Recognition of a Streptomyces acyl-CoA thioester hydrolase by an antibody Fv

The starting design was an antibody Fv that lay across a loop and neighbouring helices of an acyl-CoA thioester hydrolase from Streptomyces. Every structure described here, like every gain or loss, was computed rather than measured.

Target sequence: MHYDDLDAMGMLHNARYPVLVERAISDFWSRYGVTMRDGRPSHPDGAIAVREMSVSYLSPVRESGAVEIRIWVERLGNTSATYRFAVVSLDGHTVHAEGHRVVIKIDLADGRPSPWSPQYTAVVEKELTGRSSAPPDEA

Starting design: VH: EVTLKESGPALVKPTQTLTLTCTFSGFSLDTAGFAVGWIRQPPGKALEWLANIDDDDEKYYNPSLKNRLTISKDTSKNQVVLTMTNMDPVDTATYYCARADAFGINVWGQGTMVTVSS VL: DIQMTQSPSSLSASVGDRVTITCLASEDIGHRLAWYQQKPGKAPKLLIYAADLLESGVPSRFSGSGSGTDYTLTISSLQPEDFATYYCQQQDEYPYTFGGGTKVEIK

Structure prediction before any mutation:
């Protein structure tokens, strides 16, 4: 529970949702050792740029409390990935926010888009398969 | 296609310094996210990791051999060099060059057998 | 250093048998485990990465499982070409230690 994440109305500040989503994605990949340390990735797929981020604020988080961040990949392109997310209450009854985050893999030498590795694709397909309509709701 | 080839002496005498060179093809040693290194295998025994060097020249060594190992790279020749001092007959092994990332070793050289005997 | 304890050290099995090899890490390595196959006189080759993902071109009879400290390589129906020594390696922290190996001999 983090009181510093609440605004003057006792609600989770809207600017905090993108940070929570970024943290969840980073935590997921860190289990595979795909991290960024001192500006250097542990795998070429760790070199990404964020192209787009959207958040729809559906229901406020009214008190300091734990939330669940659900992430999946809606579309995996040759050099891009569209992550979807939902910020939900621990009981699964309330969706506080949802949206998407588009990342582009880049070649750090020239800054140009670069294809994902077969390893990245395999992890996404095994662990981050797209939410069809209901999997996060089954709680 | 990425390939690695080890080169160096097949025979060294005890106390001599071993120098092994790994030459890469199809891959730049400056590519972020990869490390290049060395693994050895004594005849009939397990694999033993020796050293890695990454794209920004950070070096990592097996602590049990740290005082004997030096790894370096020459980007202009696309080569990685391992030196191992004070060779002993127990160091007789096949030495492999390898490329690795966070998921493991994805390219191996064919290996070069080094025998240490008088 | 993370110690990798691999068992059994050797086994004999018949074609068609299910073979299970285990690897125990001295501390949690969080899916950062690779399995290699090595045939006599050859360099090892990567079979499985991230504990349970097959490397391209590896037959589907090979599978990996486990988490935390306990990991397993399974060959569901042993083939004559699977006669080899198998190694695990942790990718969590330097030094990237190997298990002691498991030699699979076909009866």
């Amino acid at each position: 529970m983090h009181y510093d994440d609440l605004d003057a109305m006792g609600m989770l500040h809207n600017a905090r949702y993108p940070v929570l989503v970024e943290r969840a994605i980073s935590d997921f990949w860190s289990r595979y050792g795909v991290t960024m340390r001192d500006g250097r990735p542990s795998h070429p797929d760790g070199a990404i740029a964020v192209r787009e981020m959207s958040v729809s604020y559906l229901s406020p988080v009214r008190e300091s409390g734990a939330v669940e961040i659900r992430i999946w990949v809606e579309r995996l392109g040759n050099t891009s990935a569209t992550y979807r997310f939902a910020v939900v209450s621990l009981d699964g009854h309330t969706v506080h926010a949802e949206g998407h985050r588009v990342v582009i893999k880049i070649d750090l030498a020239d800054g140009r888009p670069s294809p994902w590795s077969p390893q990245y694709t395999a992890v996404v397909e095994k662990e981050l398969t797209g939410r069809s309509s209901a999997p996060p709701d089954e709680a | 296609e990425v390939t690695l080839k080890e080169s160096g002496p097949a025979l060294v005498k005890p106390t001599q310094t071993l120098t092994l060179t790994c030459t890469f093809s199809g891959f730049s040693l400056d590519t972020a996210g990869f490390a290049v290194g060395w693994i050895r295998q004594p005849p009939g025994k397990a694999l033993e990791w020796l050293a890695n060097i990454d794209d920004d020249d950070e070096k990592y060594y097996n602590p049990s051999l740290k005082n004997r190992l030096t790894i370096s790279k020459d980007t202009s020749k696309n080569q990685v060099v391992l030196t191992m001092t004070n060779m002993d007959p127990v160091d007789t092994a096949t030495y492999y060059c390898a490329r690795a990332d966070a998921f493991g070793i994805n390219v191996w050289g064919q290996g070069t057998m080094v025998t240490v005997s008088s | 250093d993370i110690q990798m304890t691999q068992s059994p050290s050797s086994l004999s099995a018949s074609v068609g048998d299910r073979v299970t090899i285990t690897c125990l890490a001295s501390e949690d390595i969080g899916h950062r485990l690779a399995w290699y196959q090595q045939k006599p006189g050859k360099a090892p080759k990567l079979l499985i990465y991230a504990a349970d993902l097959l490397e391209s071109g590896v037959p589907s009879r090979f599978s990996g499982s486990g988490s935390g400290t306990d990991y397993t390589l399974t060959i569901s129906s042993l083939q004559p070409e699977d006669f080899a020594t198998y190694y695990c390696q942790q990718q969590d922290e330097y030094p990237y230690t190997f298990g002691g190996g498991t030699k699979v001999e076909i009866k």

Binder residues are marked HC (heavy chain) or LC (light chain) and numbered sequentially along each chain; unmarked residues belong to the target. The heavy chain covered the target loop: HC Asp55 and HC Asp56 formed salt bridges with Arg40, HC Ala32 touched Pro41, and HC Phe34 met Pro44. From CDR-H3, HC Phe103 reached between loop and helices. The light chain lay along the helices, near Tyr32 and from Gln119 to Lys126.

The first mutant, HC Phe103→Met, was predicted to be severely damaging. The phenylalanine had nestled among Tyr32, Val34, His43, Gln119 and Val123, whereas methionine gave no reliable model of the complex. A flexible chain probably could not replace a broad, rigid ring there. The starting design remained the current lead.

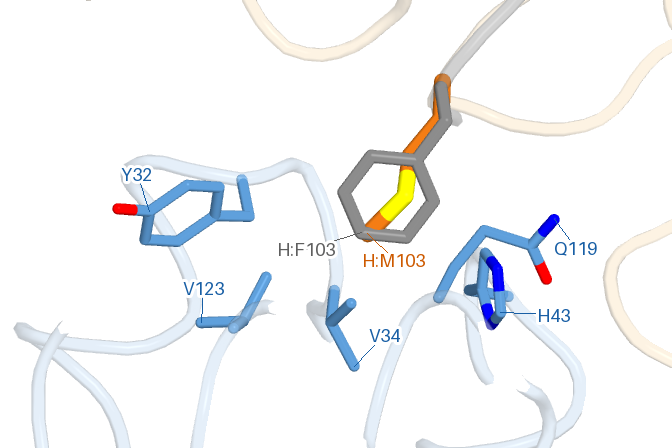
HC Phe103→Met is shown with Tyr32, Val34, His43, Gln119 and Val123, with the old side chain gray, the new one orange and target residues blue. Here and below, any dashes link polar atoms that lie close in one sampled model; some don't hold up in repeat predictions, and the text doesn't count them.

With HC Phe34→Tyr/LC Glu93→Asp, predicted affinity fell sharply. HC Phe34 had rested on Pro44, while LC Glu93 had no lasting contact. The mutant could not be placed with confidence. An added hydroxyl may have been unwelcome beside proline, but neither mutation was tested alone.

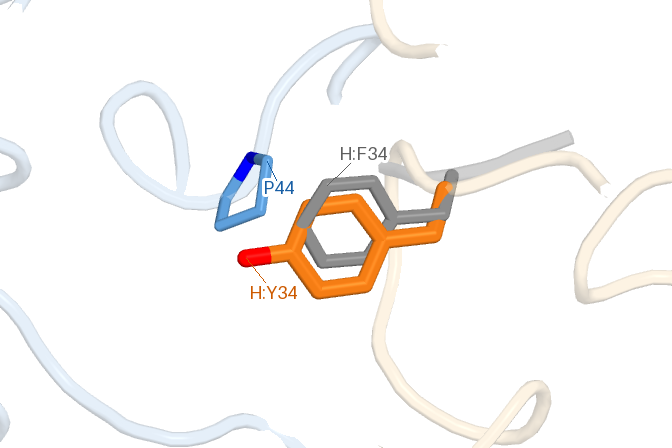
HC Phe34→Tyr is shown beside Pro44.

LC Asp92→Tyr/LC Tyr96→Trp was predicted to be advantageous and became the current lead. Neither CDR-L3 position held the target steadily before or after, so direct contacts did not explain the gain. Elsewhere, LC His31 gained packing and a backbone hydrogen bond with Arg31, and HC Ala102 met His43, while hydrogen bonds from HC Asp101 to His43 and LC Arg32 to Arg31 disappeared. The larger aromatics may have adjusted the neighbouring binder loops.

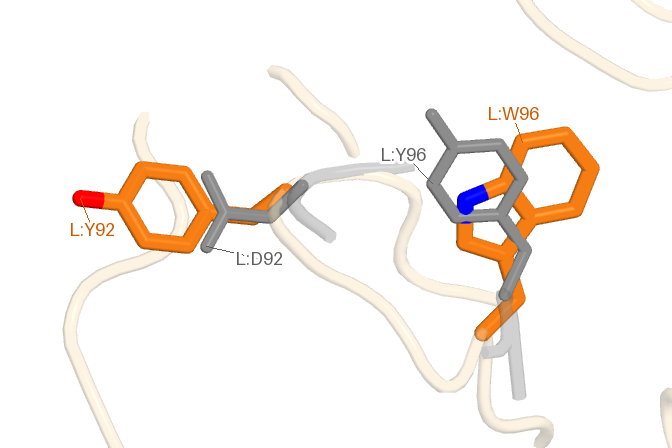
LC Asp92→Tyr/LC Tyr96→Trp is shown, with no target residue near enough to draw.

HC Gly33→Asp lowered predicted affinity greatly. The glycine had only grazed the stretch from Pro41 to Pro44, and aspartate left no convincing bound arrangement. Such a close approach probably offered little room for a charged side chain.

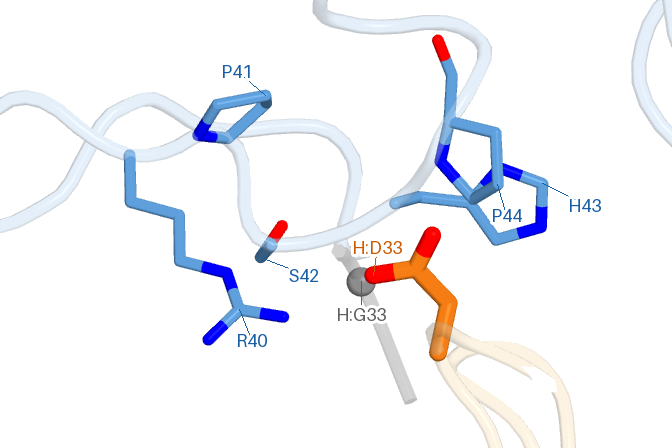
HC Gly33→Asp is shown against the loop from Arg40 to Pro44.

HC Asp101→Thr/LC Arg32→Asn was predicted to be highly damaging. HC Asp101 had leaned on His43, and LC Arg32 had lain along Arg31, Tyr32 and Gly33, hydrogen bonding to the Tyr32 backbone. No dependable complex emerged. Asparagine may have lacked the necessary reach, although either mutation could have been responsible.

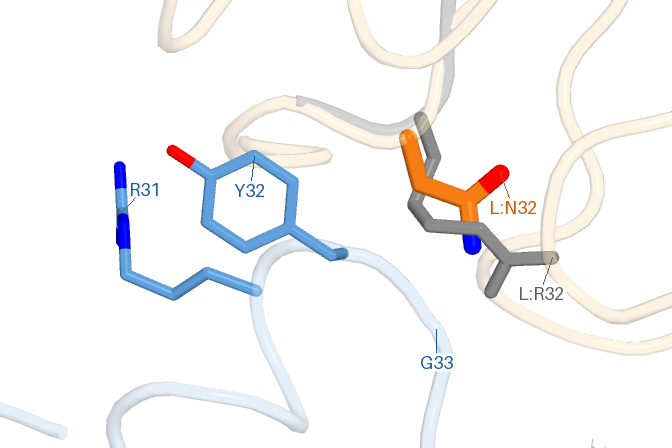
LC Arg32→Asn is shown with Arg31, Tyr32 and Gly33.

For HC Asp30→Ser/HC Ala32→Phe, predicted affinity rose, and both mutations joined the current lead. HC position 30 made no steady contact in either form. Where alanine had touched only Pro41, HC Phe32 spread over Arg40, Pro41, His43, Pro44 and Leu108. Aromatic rings pack well against proline and leucine, which plausibly outweighed the loss of contacts such as HC Phe34 with Pro44. LC Asp52 also gained a backbone hydrogen bond with Lys126.

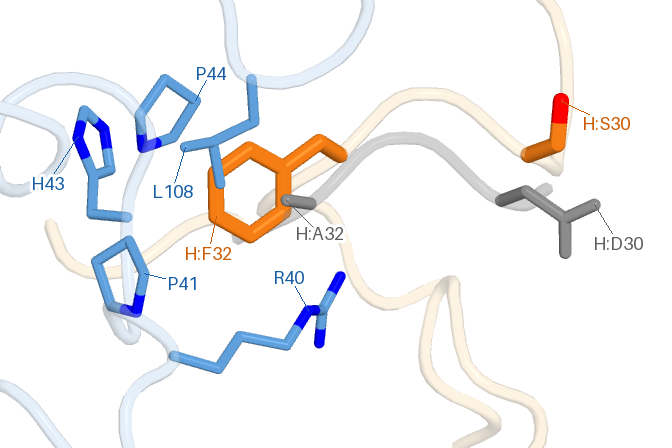
HC Asp30→Ser/HC Ala32→Phe is shown with Arg40, Pro41, His43, Pro44 and Leu108.

LC Tyr49→Thr/LC Leu53→Met brought a steep fall in predicted affinity. The framework tyrosine had pressed against Gln119, and the leucine against Ala122, Val123 and Lys126. The mutant's placement was uncertain, perhaps because neighbouring supports on the same helix had changed together.

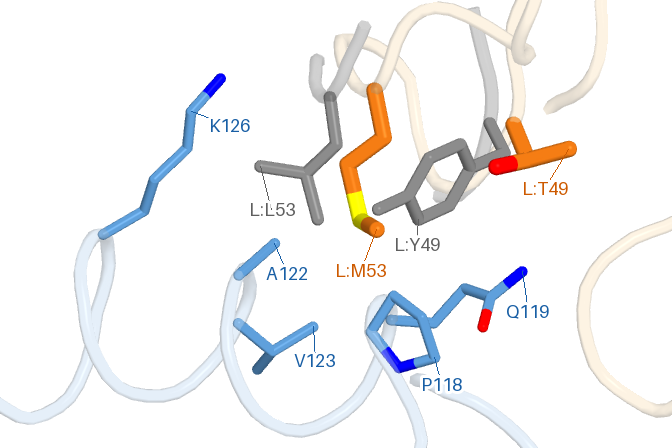
LC Tyr49→Thr/LC Leu53→Met is shown with Gln119, Ala122, Val123 and Lys126.

LC Tyr49→Thr alone was predicted to be damaging, though less so, and was also discarded. The shorter threonine scarcely reached Gln119, and LC Leu53 lost Val123. New salt bridges from HC Asp54 and HC Asp56 to Arg37 evidently did not compensate. The comparison suggested that methionine had added to the harm in the double mutant.

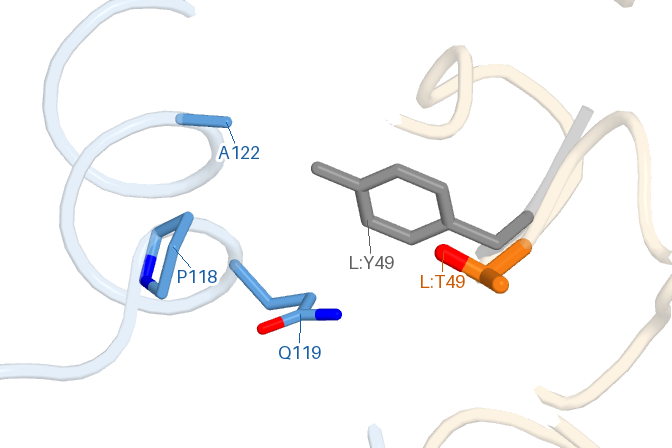
LC Tyr49→Thr is shown with Pro118, Gln119 and Ala122.

HC Phe103→Tyr/LC Gly30→Asn was strongly damaging in the prediction. In the current lead, HC Phe103 contacted Val34, His43 and Gln119, while LC Gly30 brushed Arg31. The mutant yielded no trustworthy complex. Burying a hydroxyl could have been costly, as could replacing a flexible glycine.

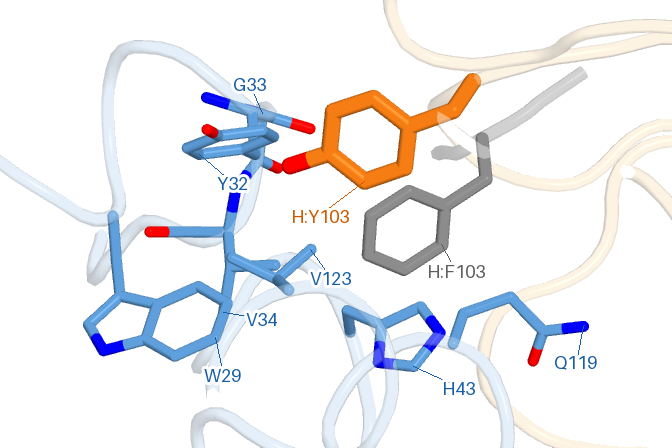
HC Phe103→Tyr is overlaid on the earlier design's pose, among Tyr32, Val34, His43, Gln119 and Val123.

HC Ala102→Val raised predicted affinity and was carried forward. Alanine had by then contacted only His43; valine reached Gly33 and Ser42 as well. Its small branched side chain apparently filled spare room, enough to offset losing the HC Asp56 salt bridge with Arg40 and the HC Phe103 contact with Val34.

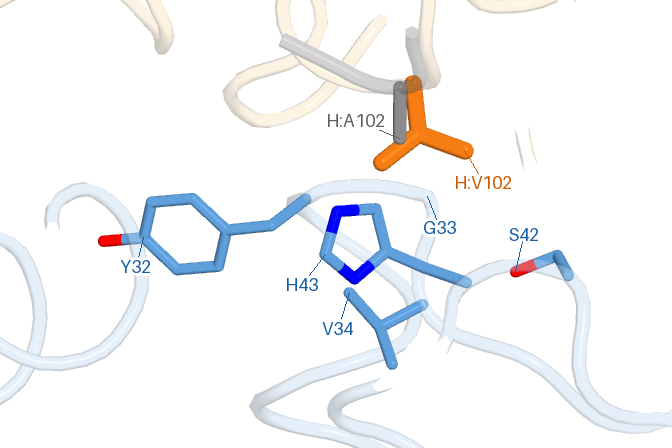
HC Ala102→Val is shown with Gly33, Ser42 and His43.

With LC Gly30→Trp/LC Arg32→Leu, predicted affinity dropped far below that of the current lead. The arginine had covered Tyr32 and Gly33 and hydrogen bonded to the Tyr32 backbone. No clear binding mode remained. A leucine side chain cannot donate a hydrogen bond, and tryptophan may have crowded Arg31.

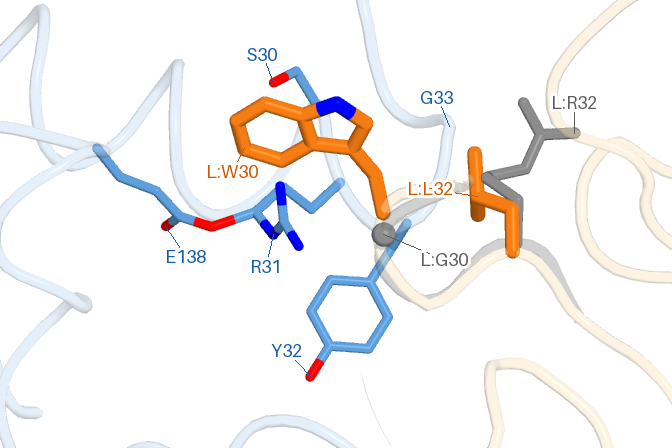
LC Gly30→Trp/LC Arg32→Leu is overlaid on the earlier design's pose, near Ser30, Arg31, Tyr32 and Gly33.

The reversion HC Phe32→Ala was predicted to be very damaging. Alanine kept Pro41 but gave up Arg40, His43, Pro44 and Leu108. Farther away, HC Val102 lost Ser42, and LC His31 lost its backbone bond to Arg31 and its packing against Tyr32. Because HC Ser30 stayed, this mutant isolated the value of the ring.

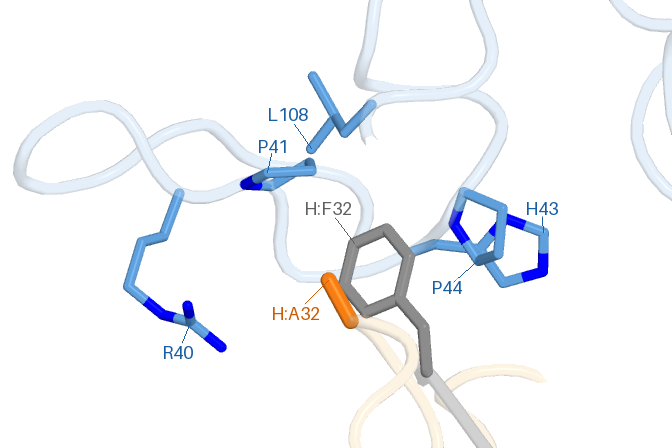
HC Phe32→Ala is shown with Arg40, Pro41, His43, Pro44 and Leu108.

LC Gly30→Thr/LC Arg32→Asn caused a large fall in predicted affinity. These positions had faced Arg31, Tyr32 and Gly33, and the new contacts could not be modelled reliably. Every mutant lacking LC Arg32 had fared badly, suggesting a need for its length and hydrogen bonding, but each had carried another mutation.

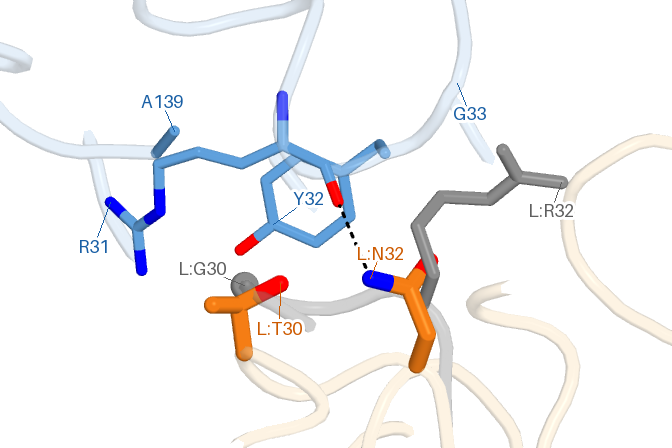
LC Gly30→Thr/LC Arg32→Asn is shown with Arg31, Tyr32 and Gly33.

HC Asp56→Tyr/LC His31→Trp was predicted to do severe damage. The aspartate had been paired with Arg37, while the histidine had touched Tyr32 and bonded backbone to backbone with Arg31. The mutant found no credible seat on the target. Lost charge pairing, the bulk of tryptophan, or both may have been the cause.

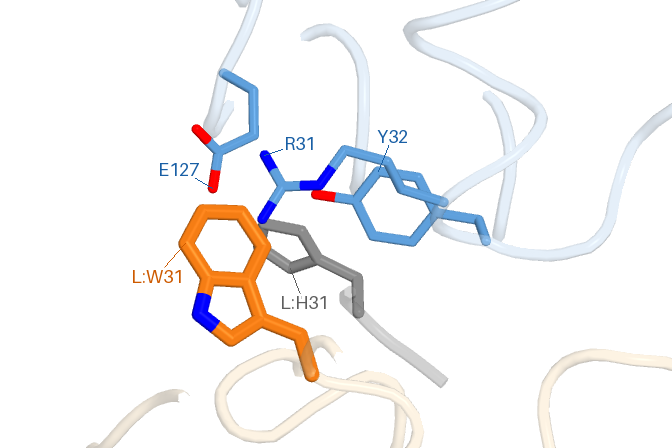
LC His31→Trp is shown with Arg31, Tyr32 and Glu127.

For HC Phe32→Val/HC Tyr60→Gln, predicted affinity fell. Valine retained Pro41 and Leu108 but not Arg40, His43 or Pro44, and glutamine lost the tyrosine's faint contact with Arg37. Light-chain hydrogen bonds to Arg31 and Lys126 also disappeared. Valine seemed a partial substitute for the ring, although the second mutation clouded the comparison.

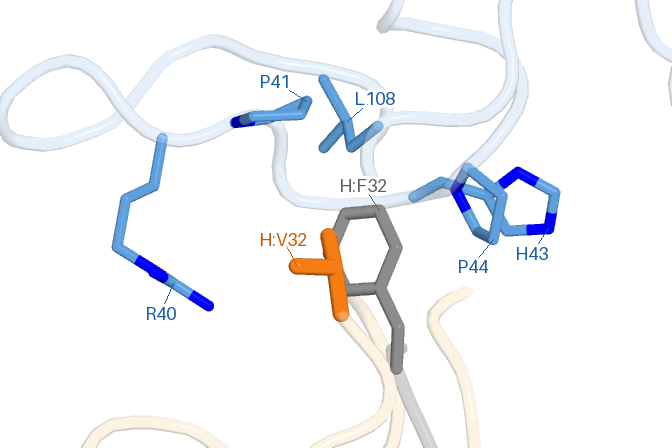
HC Phe32→Val is shown with Arg40, Pro41, His43, Pro44 and Leu108.

HC Phe32→Pro was predicted to be highly damaging. Like alanine, proline touched only Pro41, and the light-chain bonds to Arg31 and Lys126 were lost, although HC Asp56 regained Arg40. Reduced coverage was the likeliest cause, possibly compounded by a constrained backbone.

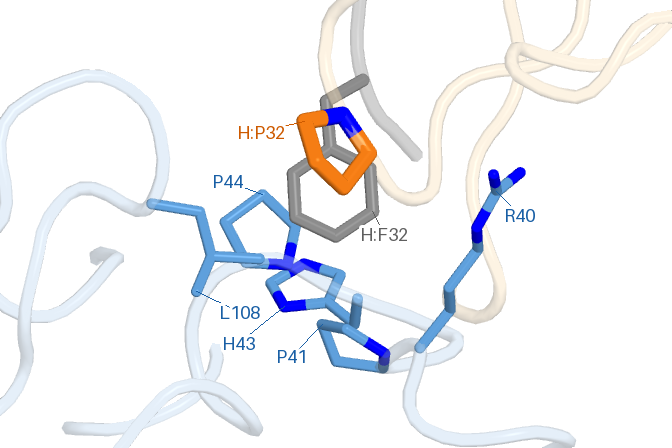
HC Phe32→Pro is shown with Arg40, Pro41, His43, Pro44 and Leu108.

The best design overall combined HC Asp30→Ser/HC Ala32→Phe/HC Ala102→Val with LC Asp92→Tyr/LC Tyr96→Trp. It was predicted to be far better than the start, with moderate confidence in its modelled interface.

Final design: VH: EVTLKESGPALVKPTQTLTLTCTFSGFSLSTFGFAVGWIRQPPGKALEWLANIDDDDEKYYNPSLKNRLTISKDTSKNQVVLTMTNMDPVDTATYYCARADVFGINVWGQGTMVTVSS VL: DIQMTQSPSSLSASVGDRVTITCLASEDIGHRLAWYQQKPGKAPKLLIYAADLLESGVPSRFSGSGSGTDYTLTISSLQPEDFATYYCQQQYEYPWTFGGGTKVEIK

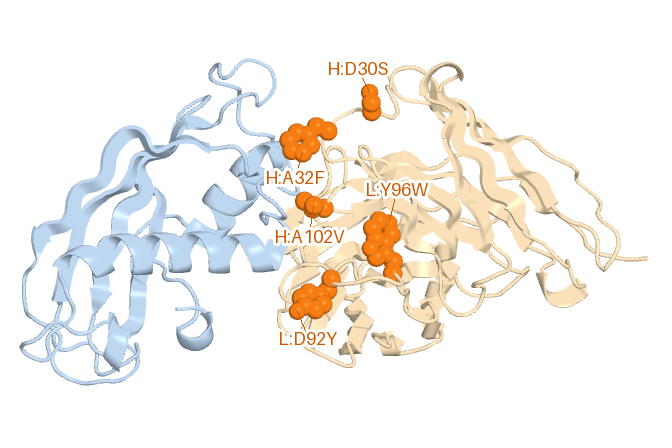
The final complex is shown with the target pale blue, the binder pale orange and side chains differing from the start as orange spheres.

For this target, the predictions favored close nonpolar packing around the loop from Arg40 to Pro44: a broad aromatic ring at HC 32, a compact branched side chain at HC 102, and phenylalanine at HC 103. On the helices they favored tyrosine at LC 49 and probably leucine at LC 53. Evidence from paired mutations alone supported aromatics at LC 92 and LC 96, and keeping LC His31 and LC Arg32 against the target backbone and HC Asp56 near the loop arginines. The predictions argued against shrinking HC Phe32 or LC Tyr49, exchanging HC Phe103 for a flexible chain, or placing an acidic side chain at HC Gly33.